A nanobody against a DUF4845 domain

An exposed β-strand poses a mixed chemical problem, offering backbone hydrogen bonds amid charged, polar and oily side chains. The site on this DUF4845 domain-containing protein from an Acidobacteriota bacterium included such a strand, Glu96 to Asp102, along with a neighbouring strand, a loop bearing Glu68 and Tyr69, and Tyr25 on a helix. Every structure and binding effect described here was predicted by computation, not measured.

Target sequence: MFKKLISLAIFLALAYATVNAGTVYIRYQQFKDAVRETALFAGTKSDDQLKARVMELAQRDNVPLDPEYVHIERVADRVTITASYVEMIKLLPGYERQWQFDIVTR

Starting nanobody: EVQLLESGGGLVQPGGSLRLSCAASGRLFRLAIVAWFRQAPGKERELVSEIFADGSANYADSVKGRFTISRDNSKNTLYLQMNSLKPEDTAVYYCNAARISPFSDEDYWGQGTLVTVSS

Folding the sequences together gives this model.
Amino acid sequence: MFKKLISLAIFLALAYATVNAGTVYIRYQQFKDAVRETALFAGTKSDDQLKARVMELAQRDNVPLDPEYVHIERVADRVTITASYVEMIKLLPGYERQWQFDIVTR
Amino acid sequence: EVQLLESGGGLVQPGGSLRLSCAASGRLFRLAIVAWFRQAPGKERELVSEIFADGSANYADSVKGRFTISRDNSKNTLYLQMNSLKPEDTAVYYCNAARISPFSDEDYWGQGTLVTVSS
């Protein structure tokens, strides 16, 4: 009985951490795909317009992005968007770890 | 990438105070997890305190209530205010900056500053 209760607690703790980390990872993937699409269909939009769109997408996807860490690069006709942000991952109640996510479009 | 330089170490009597500083370089300092570690002679390096990008901080049990970590992003500087110092706090204190992701970890370390608490 005592070993079974400890095993259940460990399993629940792992499930808690997996759900929280998975949610953050899904948001990252959704945001990354949206930013890549923005870069692909940039057209003649200015850097300010592209940055504003990226910030709009971050708000939509609940990504905690600071505009300071959004950069637009243009080489010939190619637009590359770089965005960097951090998320706090709840691994246990009252215990969080920080993960950094970097997006570089091609 | 990130360069770190500690200062503020020295000799102090038990019950005294010191403020450690860590000057950092790099555009991504604000995103990093920054921390103070210490290593006493003959012991393994241990975490003293860490501060996340959102400003939340953790402390080792042995220093809670006595030490305060802070960061000043405008000066790219990490601080450790150490109050009520004890002889067991004697160690080399290291500044650390970490960028942790699901796919990679990057650590940057300073050279260390010696703190001696002598009765």
């Amino acid at each position: 009985m005592f070993k079974k209760l400890i095993s259940l607690a460990i399993f629940l703790a792992l499930a808690y951490a997996t759900v929280n980390a998975g949610t953050v990872y899904i948001r990252y993937q959704q945001f990354k795909d949206a930013v890549r699409e923005t870069a692909l269909f940039a057209g003649t939009k200015s850097d300010d317009q592209l940055k504003a769109r990226v910030m709009e997408l971050a708000q939509r996807d609940n990504v905690p992005l600071d505009p300071e860490y959004v950069h637009i690069e243009r080489v010939a006709d190619r637009v590359t968007i770089t965005a960097s942000y951090v998320e706090m991952i709840k691994l246990l109640p009252g215990y969080e770890r920080q993960w950094q996510f970097d997006i570089v479009t091609r | 990438e990130v360069q770190l330089l500690e200062s503020g170490g020295g000799l102090v009597q038990p019950g005294g105070s010191l403020r450690l500083s860590c000057a950092a370089s790099g555009r991504l300092f604000r995103l990093a997890i920054v921390a103070w570690f210490r290593q006493a002679p003959g012991k393994e390096r241990e975490l003293v305190s860490e501060i996340f990008a959102d400003g939340s901080a953790n402390y080792a049990d042995s220093v809670k209530g006595r030490f305060t970590i802070s960061r000043d992003n405008s000066k790219n500087t990490l601080y450790l205010q150490m109050n009520s110092l004890k002889p067991e706090d004697t160690a080399v204190y290291y500044c650390n900056a970490a960028r942790i992701s699901p796919f990679s970890d990057e650590d940057y370390w300073g050279q260390g500053t010696l703190v001696t608490v002598s009765s």

Numbering runs sequentially along each chain, without antibody conventions. Each variant was compared with its parent, the best design up to that point.

1. Carrying isoleucine in place of Arg27 and aspartate in place of Arg99, the modelled complex appeared far less stable than the parent. Binder Arg27 had only grazed target Tyr69, but Arg99 had rested on target Gln100 and formed a salt bridge with target Asp102. No reliable pose emerged, though facing one carboxylate with another was a plausible liability.

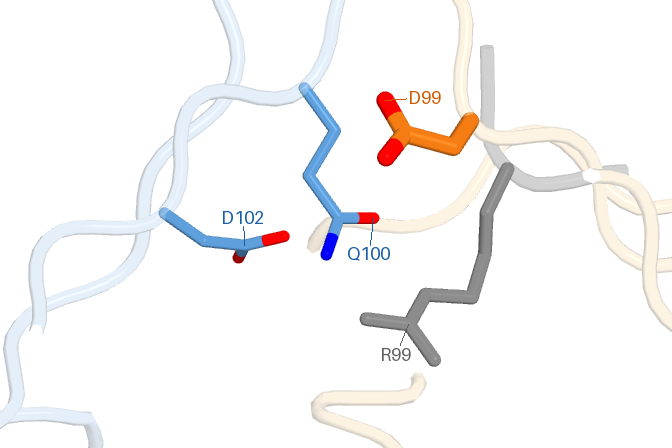
Aspartate in place of Arg99 near target Gln100 and Asp102, with old side chains gray, new ones orange and target residues blue. Each close-up shows one of several predicted models, with close polar atoms joined by dashes; the text goes by what most predictions agree on, which may be fewer bonds.

2. Valine in place of both Arg30 and Phe52 was, in short, predicted to be much worse. Binder Arg30 had paired with target Asp66 and Glu68 and leaned on target Tyr69, whereas Phe52 hardly met the target. The variant's placement was uncertain, but a short, uncharged valine could not have supplied those salt bridges.

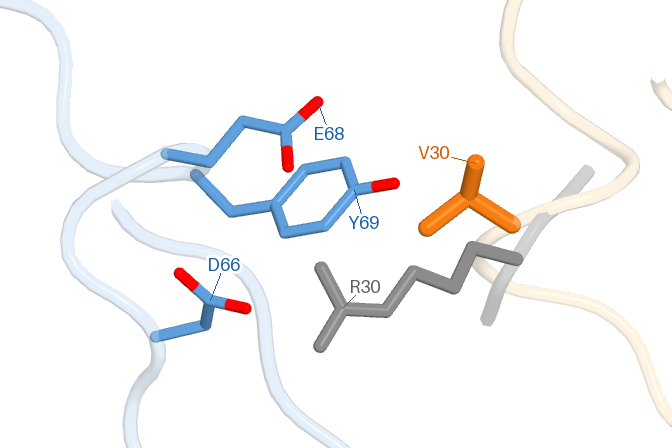
Valine in place of Arg30, overlaid on the parent's pose, near target Asp66, Glu68 and Tyr69.

3. When phenylalanine in place of Ile100 and leucine in place of Phe103 were introduced, predicted binding weakened. Binder Ile100 had hydrogen-bonded to target Gln100, backbone to backbone, and Phe103 had lain against target Tyr25. Without a dependable model of the complex, neither swap could be singled out.

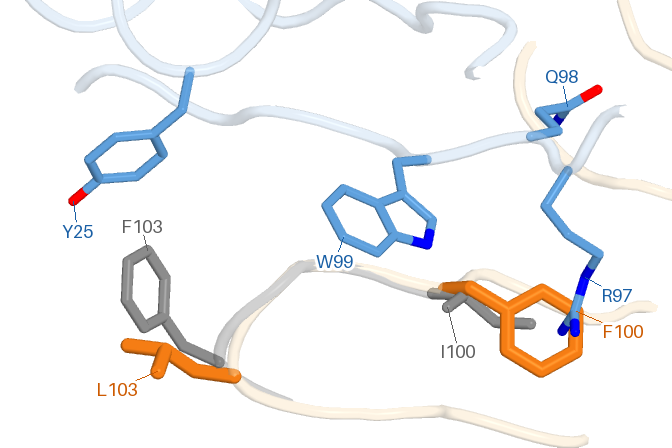
Phenylalanine in place of Ile100 and leucine in place of Phe103, with target Tyr25, Gln98 and Trp99.

4. With serine in place of Phe52 and glycine in place of Ser101, binding was expected to deteriorate sharply. Binder Phe52 had only brushed target Arg97 and Gln98, and Ser101 target Gln100. Such slight contacts did not explain the result, and no convincing pose was found.

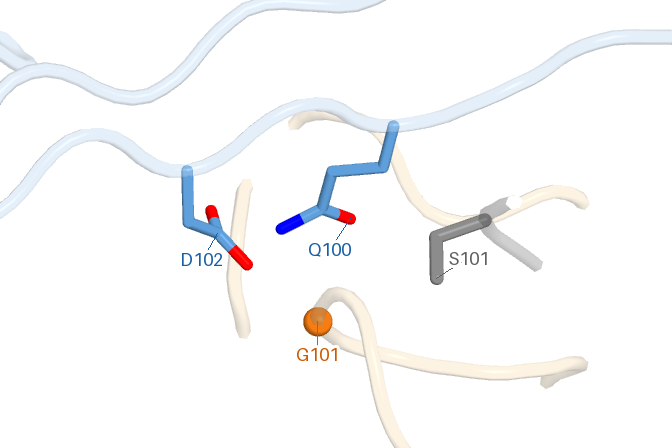
Glycine in place of Ser101, overlaid on the parent's pose, near target Gln100 and Asp102.

5. With tyrosine in place of Phe52 and methionine in place of Arg99, the computed complex appeared less stable. Tyrosine added only a hydroxyl at the binder's margin, while methionine removed the charge that had paired with target Asp102. The binding geometry was unresolved, leaving the cause open.

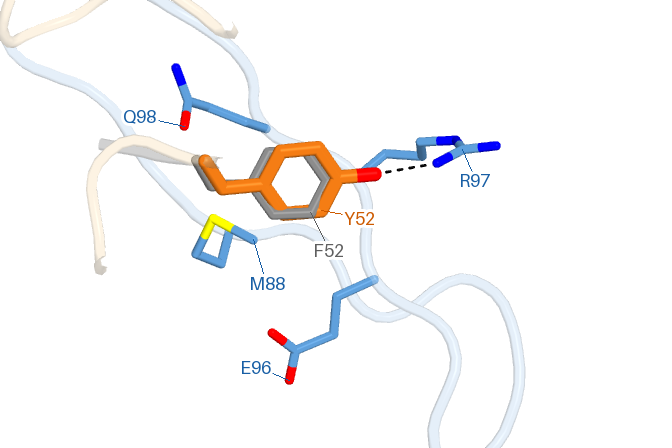
Tyrosine in place of Phe52, with target Met88, Glu96, Arg97 and Gln98.

6. The predicted verdict on arginine in place of Leu31 and methionine in place of Ile100 was much worse. Binder Leu31 had nestled among target Tyr69, Ser84, Val86 and Gln100, with a backbone hydrogen bond to target Gln98. No trustworthy pose remained, perhaps because this partly nonpolar patch accommodated a charge poorly.

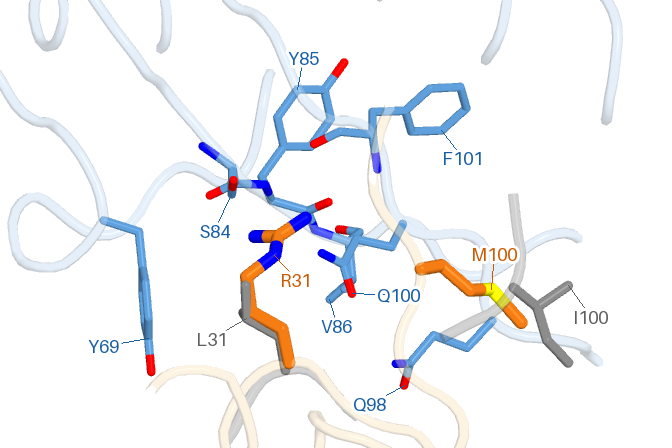
Arginine in place of Leu31 and methionine in place of Ile100, overlaid on the parent's pose, with target Tyr69, Ser84, Val86 and Gln100.

7. When tryptophan in place of Ala32 and asparagine in place of Ser101 were introduced, predicted binding improved greatly. Binder position 32, formerly skimming target Gln98, now also skimmed target Gln100, and position 101 added a light touch on target Trp99 to that on Gln100. These contacts were too faint to account for the gain, although the swaps may have steadied the binder's loops. This variant became the parent.

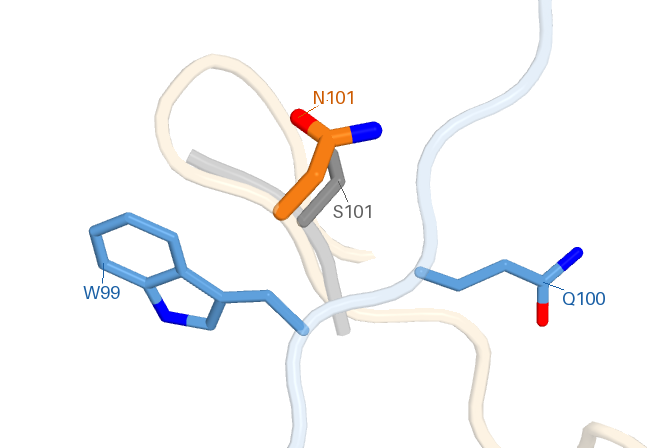
Asparagine in place of Ser101, beside target Trp99 and Gln100.

8. With arginine in place of Ile100 and glycine in place of Phe103, binding was expected to deteriorate. Binder Arg100 kept the main-chain hydrogen bond to target Gln100, but Gly103 made no lasting contact where the phenyl ring had met target Tyr25. That aromatic packing may have mattered in this parent.

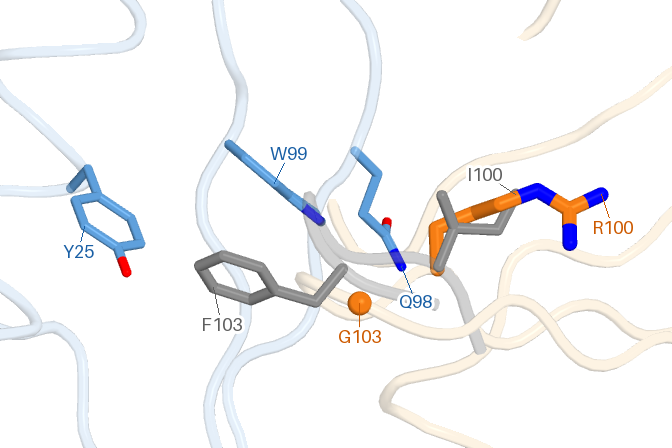
Arginine in place of Ile100 and glycine in place of Phe103, with target Tyr25, Gln98 and Trp99.

9. Carrying serine in place of Asp54 and tryptophan in place of Arg99, the modelled complex appeared more stable. Binder Asp54 had lain against target Met88, near the like charge of target Glu96, whereas neutral serine merely grazed target Gln98. Binder Arg99, by now without its salt bridge, had only rested on target Gln100. The tryptophan spread across target Gln100, Phe101 and Asp102 and hydrogen-bonded to the backbone of the first. Binder Leu31 also traded packing on that glutamine for a backbone hydrogen bond. Relieved repulsion and broader packing may both have helped, and both swaps were carried forward.

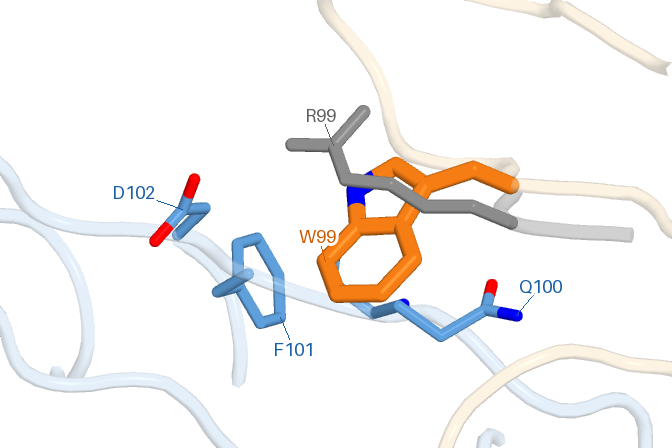
Tryptophan in place of Arg99, with target Gln100, Phe101 and Asp102.

10. Tyrosine in place of Leu31 with glycine in place of Ser54 was, in brief, far worse in prediction. The binder adopted a different pose. Its residue 31 left target Tyr69, Ser84 and Val86 for target Lys51, Met55 and Pro67, while the backbone of Gly54 bonded to target Glu56. The larger, more polar ring may not have fitted the leucine's niche.

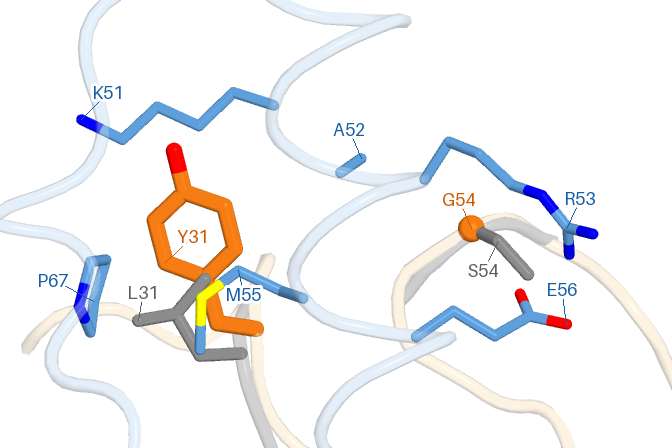
Tyrosine in place of Leu31 and glycine in place of Ser54, with the parent overlaid on the variant's pose, near target Lys51, Met55, Glu56 and Pro67.

11. When serine in place of Trp32 and leucine in place of Asn101 were introduced, predicted binding weakened severely, with no credible pose. In the current parent, binder Asn101 hydrogen-bonded to the backbone of target Gln100 and lay against target Phe101. Leucine's side chain could not make that bond, though losing the bulk of binder Trp32 may also have counted.

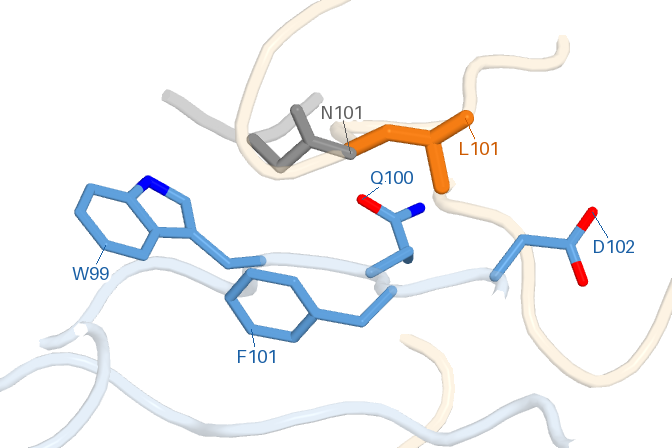
Leucine in place of Asn101, overlaid on the parent's pose, with target Trp99, Gln100 and Phe101.

12. With aspartate in place of Glu50 and histidine in place of Asn101, binding was expected to deteriorate greatly. Binder Glu50 had formed a salt bridge with target Arg97. Aspartate kept the charge with less reach, and histidine offered hydrogen bonding in a different geometry from asparagine. Either mismatch was possible, since the pose was indeterminate.

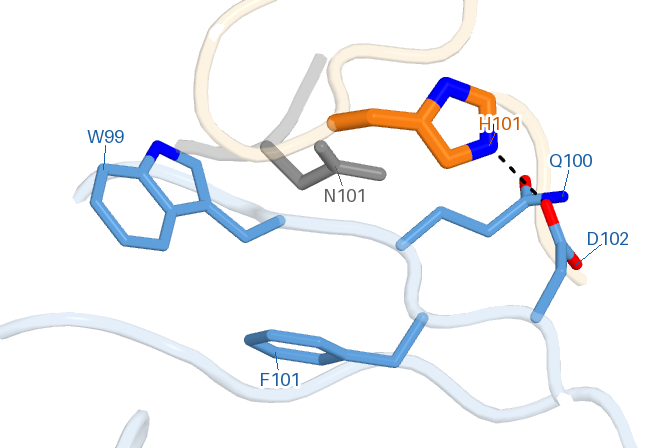
Histidine in place of Asn101, with target Trp99, Gln100 and Phe101.

13. With histidine in place of Asn58 and leucine in place of Pro102, the computed complex appeared much less stable. Binder position 58 lost a marginal contact with target Arg97. Leu102 retained the proline's packing on target Tyr25 and Trp99 but not on Phe101. Binder Trp99 also lost its hydrogen bond to the target backbone, and Asn101 its packing on target Phe101, suggesting that proline had helped shape the CDR3 loop.

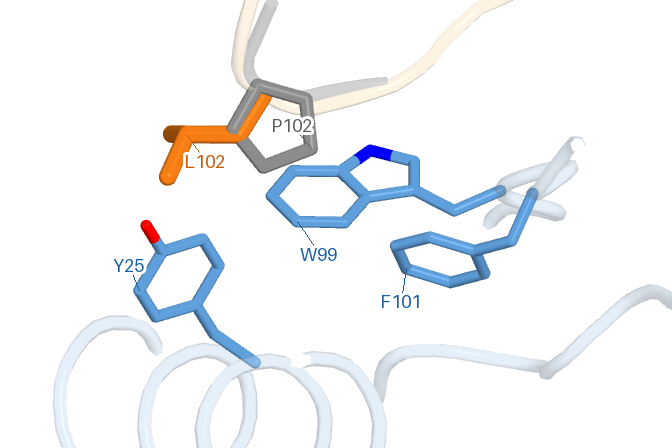
Leucine in place of Pro102, with target Tyr25, Trp99 and Phe101.

14. The predicted verdict on leucine in place of Ser54 and alanine in place of Pro102 was far worse, and no pose could be trusted. Binder Ser54 had scarcely touched the target, whereas Pro102 had sat among three of its aromatic rings. Alanine, like leucine before it, lacked proline's backbone constraint, a possible common cause.

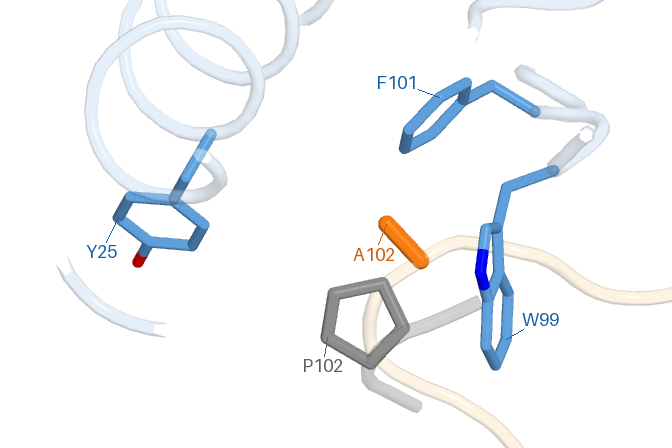
Alanine in place of Pro102, with target Tyr25, Trp99 and Phe101.

15. When isoleucine in place of Leu28 and leucine in place of Ile100 were introduced, predicted binding weakened greatly. Binder position 100 kept its backbone bonds to target Gln100. Leu28, however, had fitted against target Tyr69 and Ser84, and its isomer only brushed the tyrosine. Branching nearer the backbone may have spoiled that fit.

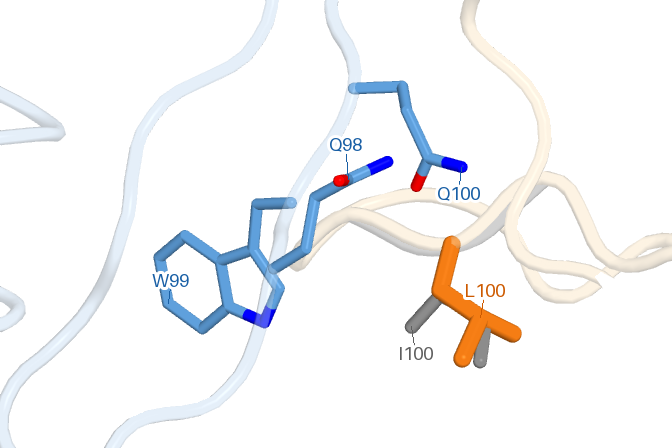
Leucine in place of Ile100, with target Gln98, Trp99 and Gln100.

16. With arginine in place of Ile100 and glycine in place of Phe103, the pair from variant 8, binding was now expected to improve. Binder Arg100 preserved the backbone bonds to target Gln100, while Gly103 gave up packing on target Tyr25 and Tyr28. Binder Asn101 gained contact with target Trp99, and Pro102 lost contact with target Phe101. These shifts did not clearly explain the reversal, but the parent now carried Ser54 and Trp99, which may have made Phe103 dispensable. Both swaps were kept.

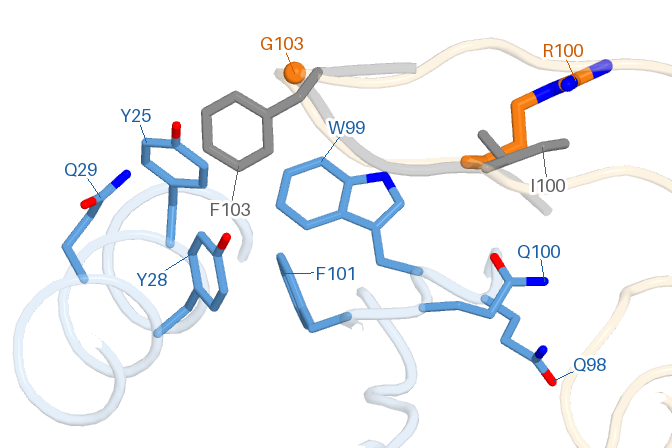
Arginine in place of Ile100 and glycine in place of Phe103, with target Tyr25, Tyr28, Trp99 and Gln100.

17. Carrying phenylalanine in place of Arg30 and leucine in place of Ile33, the modelled complex appeared less stable. Binder Phe30 still met target Tyr69 but forfeited the salt bridge to target Glu68, and Leu33 only grazed target Gln98 and Gln100, where isoleucine had packed. Binder Leu28 and Leu31 also slipped off target Tyr69, suggesting a loosened CDR1 loop.

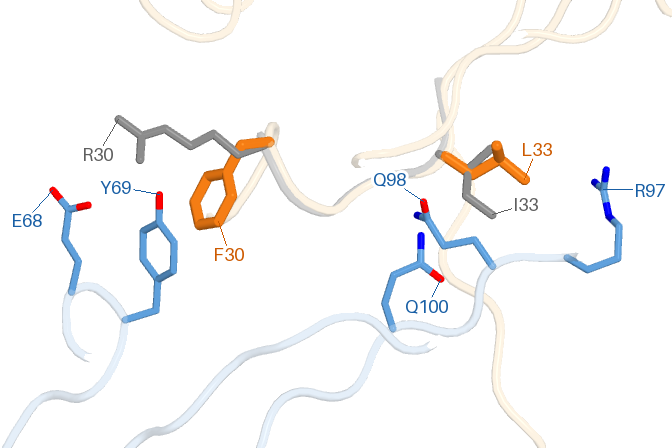
Phenylalanine in place of Arg30 and leucine in place of Ile33, with target Glu68, Tyr69, Gln98 and Gln100.

Variant 16 was the best overall, with a confidently modelled interface and predicted binding far better than the starting nanobody's. It carried Trp32, Ser54, Trp99, Arg100, Gly103 and, at position 101, asparagine.

Final sequence: EVQLLESGGGLVQPGGSLRLSCAASGRLFRLWIVAWFRQAPGKERELVSEIFASGSANYADSVKGRFTISRDNSKNTLYLQMNSLKPEDTAVYYCNAAWRNPGSDEDYWGQGTLVTVSS

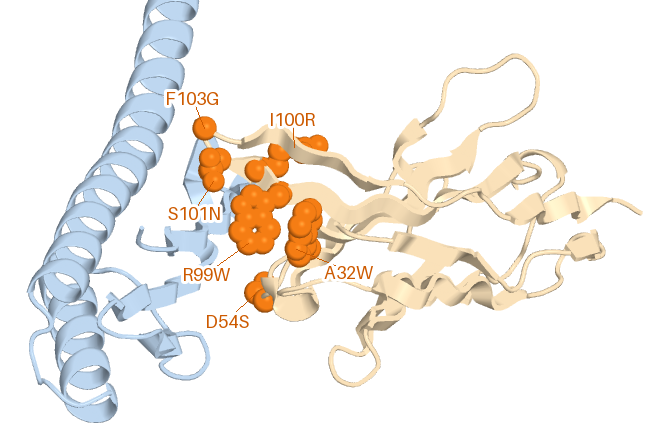
The final complex, target pale blue and binder pale orange, with side chains that differ from the start as orange spheres.

The predictions favored a binder that satisfied the target's strand, with hydrogen bonds to target Gln98 and especially Gln100 from the binder's main chain, joined by binder Trp99 and Asn101. Around these, they favored leucines at binder positions 28 and 31 against target Tyr69, Ser84 and Val86, isoleucine at 33, bulky tryptophan at 32, a small neutral residue at 54, and proline at 102 against target Tyr25 and Trp99. Binder Arg27, Arg30 and Glu50 supplied complementary charges for target Asp102, Glu68 and Arg97.

The predictions argued against placing acids near target Glu96 or Asp102, reshaping the two leucines, or removing binder Arg30, Asn101 or Pro102. Because swaps always came in pairs, these individual preferences remained inferences, and the favored residues at binder positions 100 and 103 depended on the rest of the design.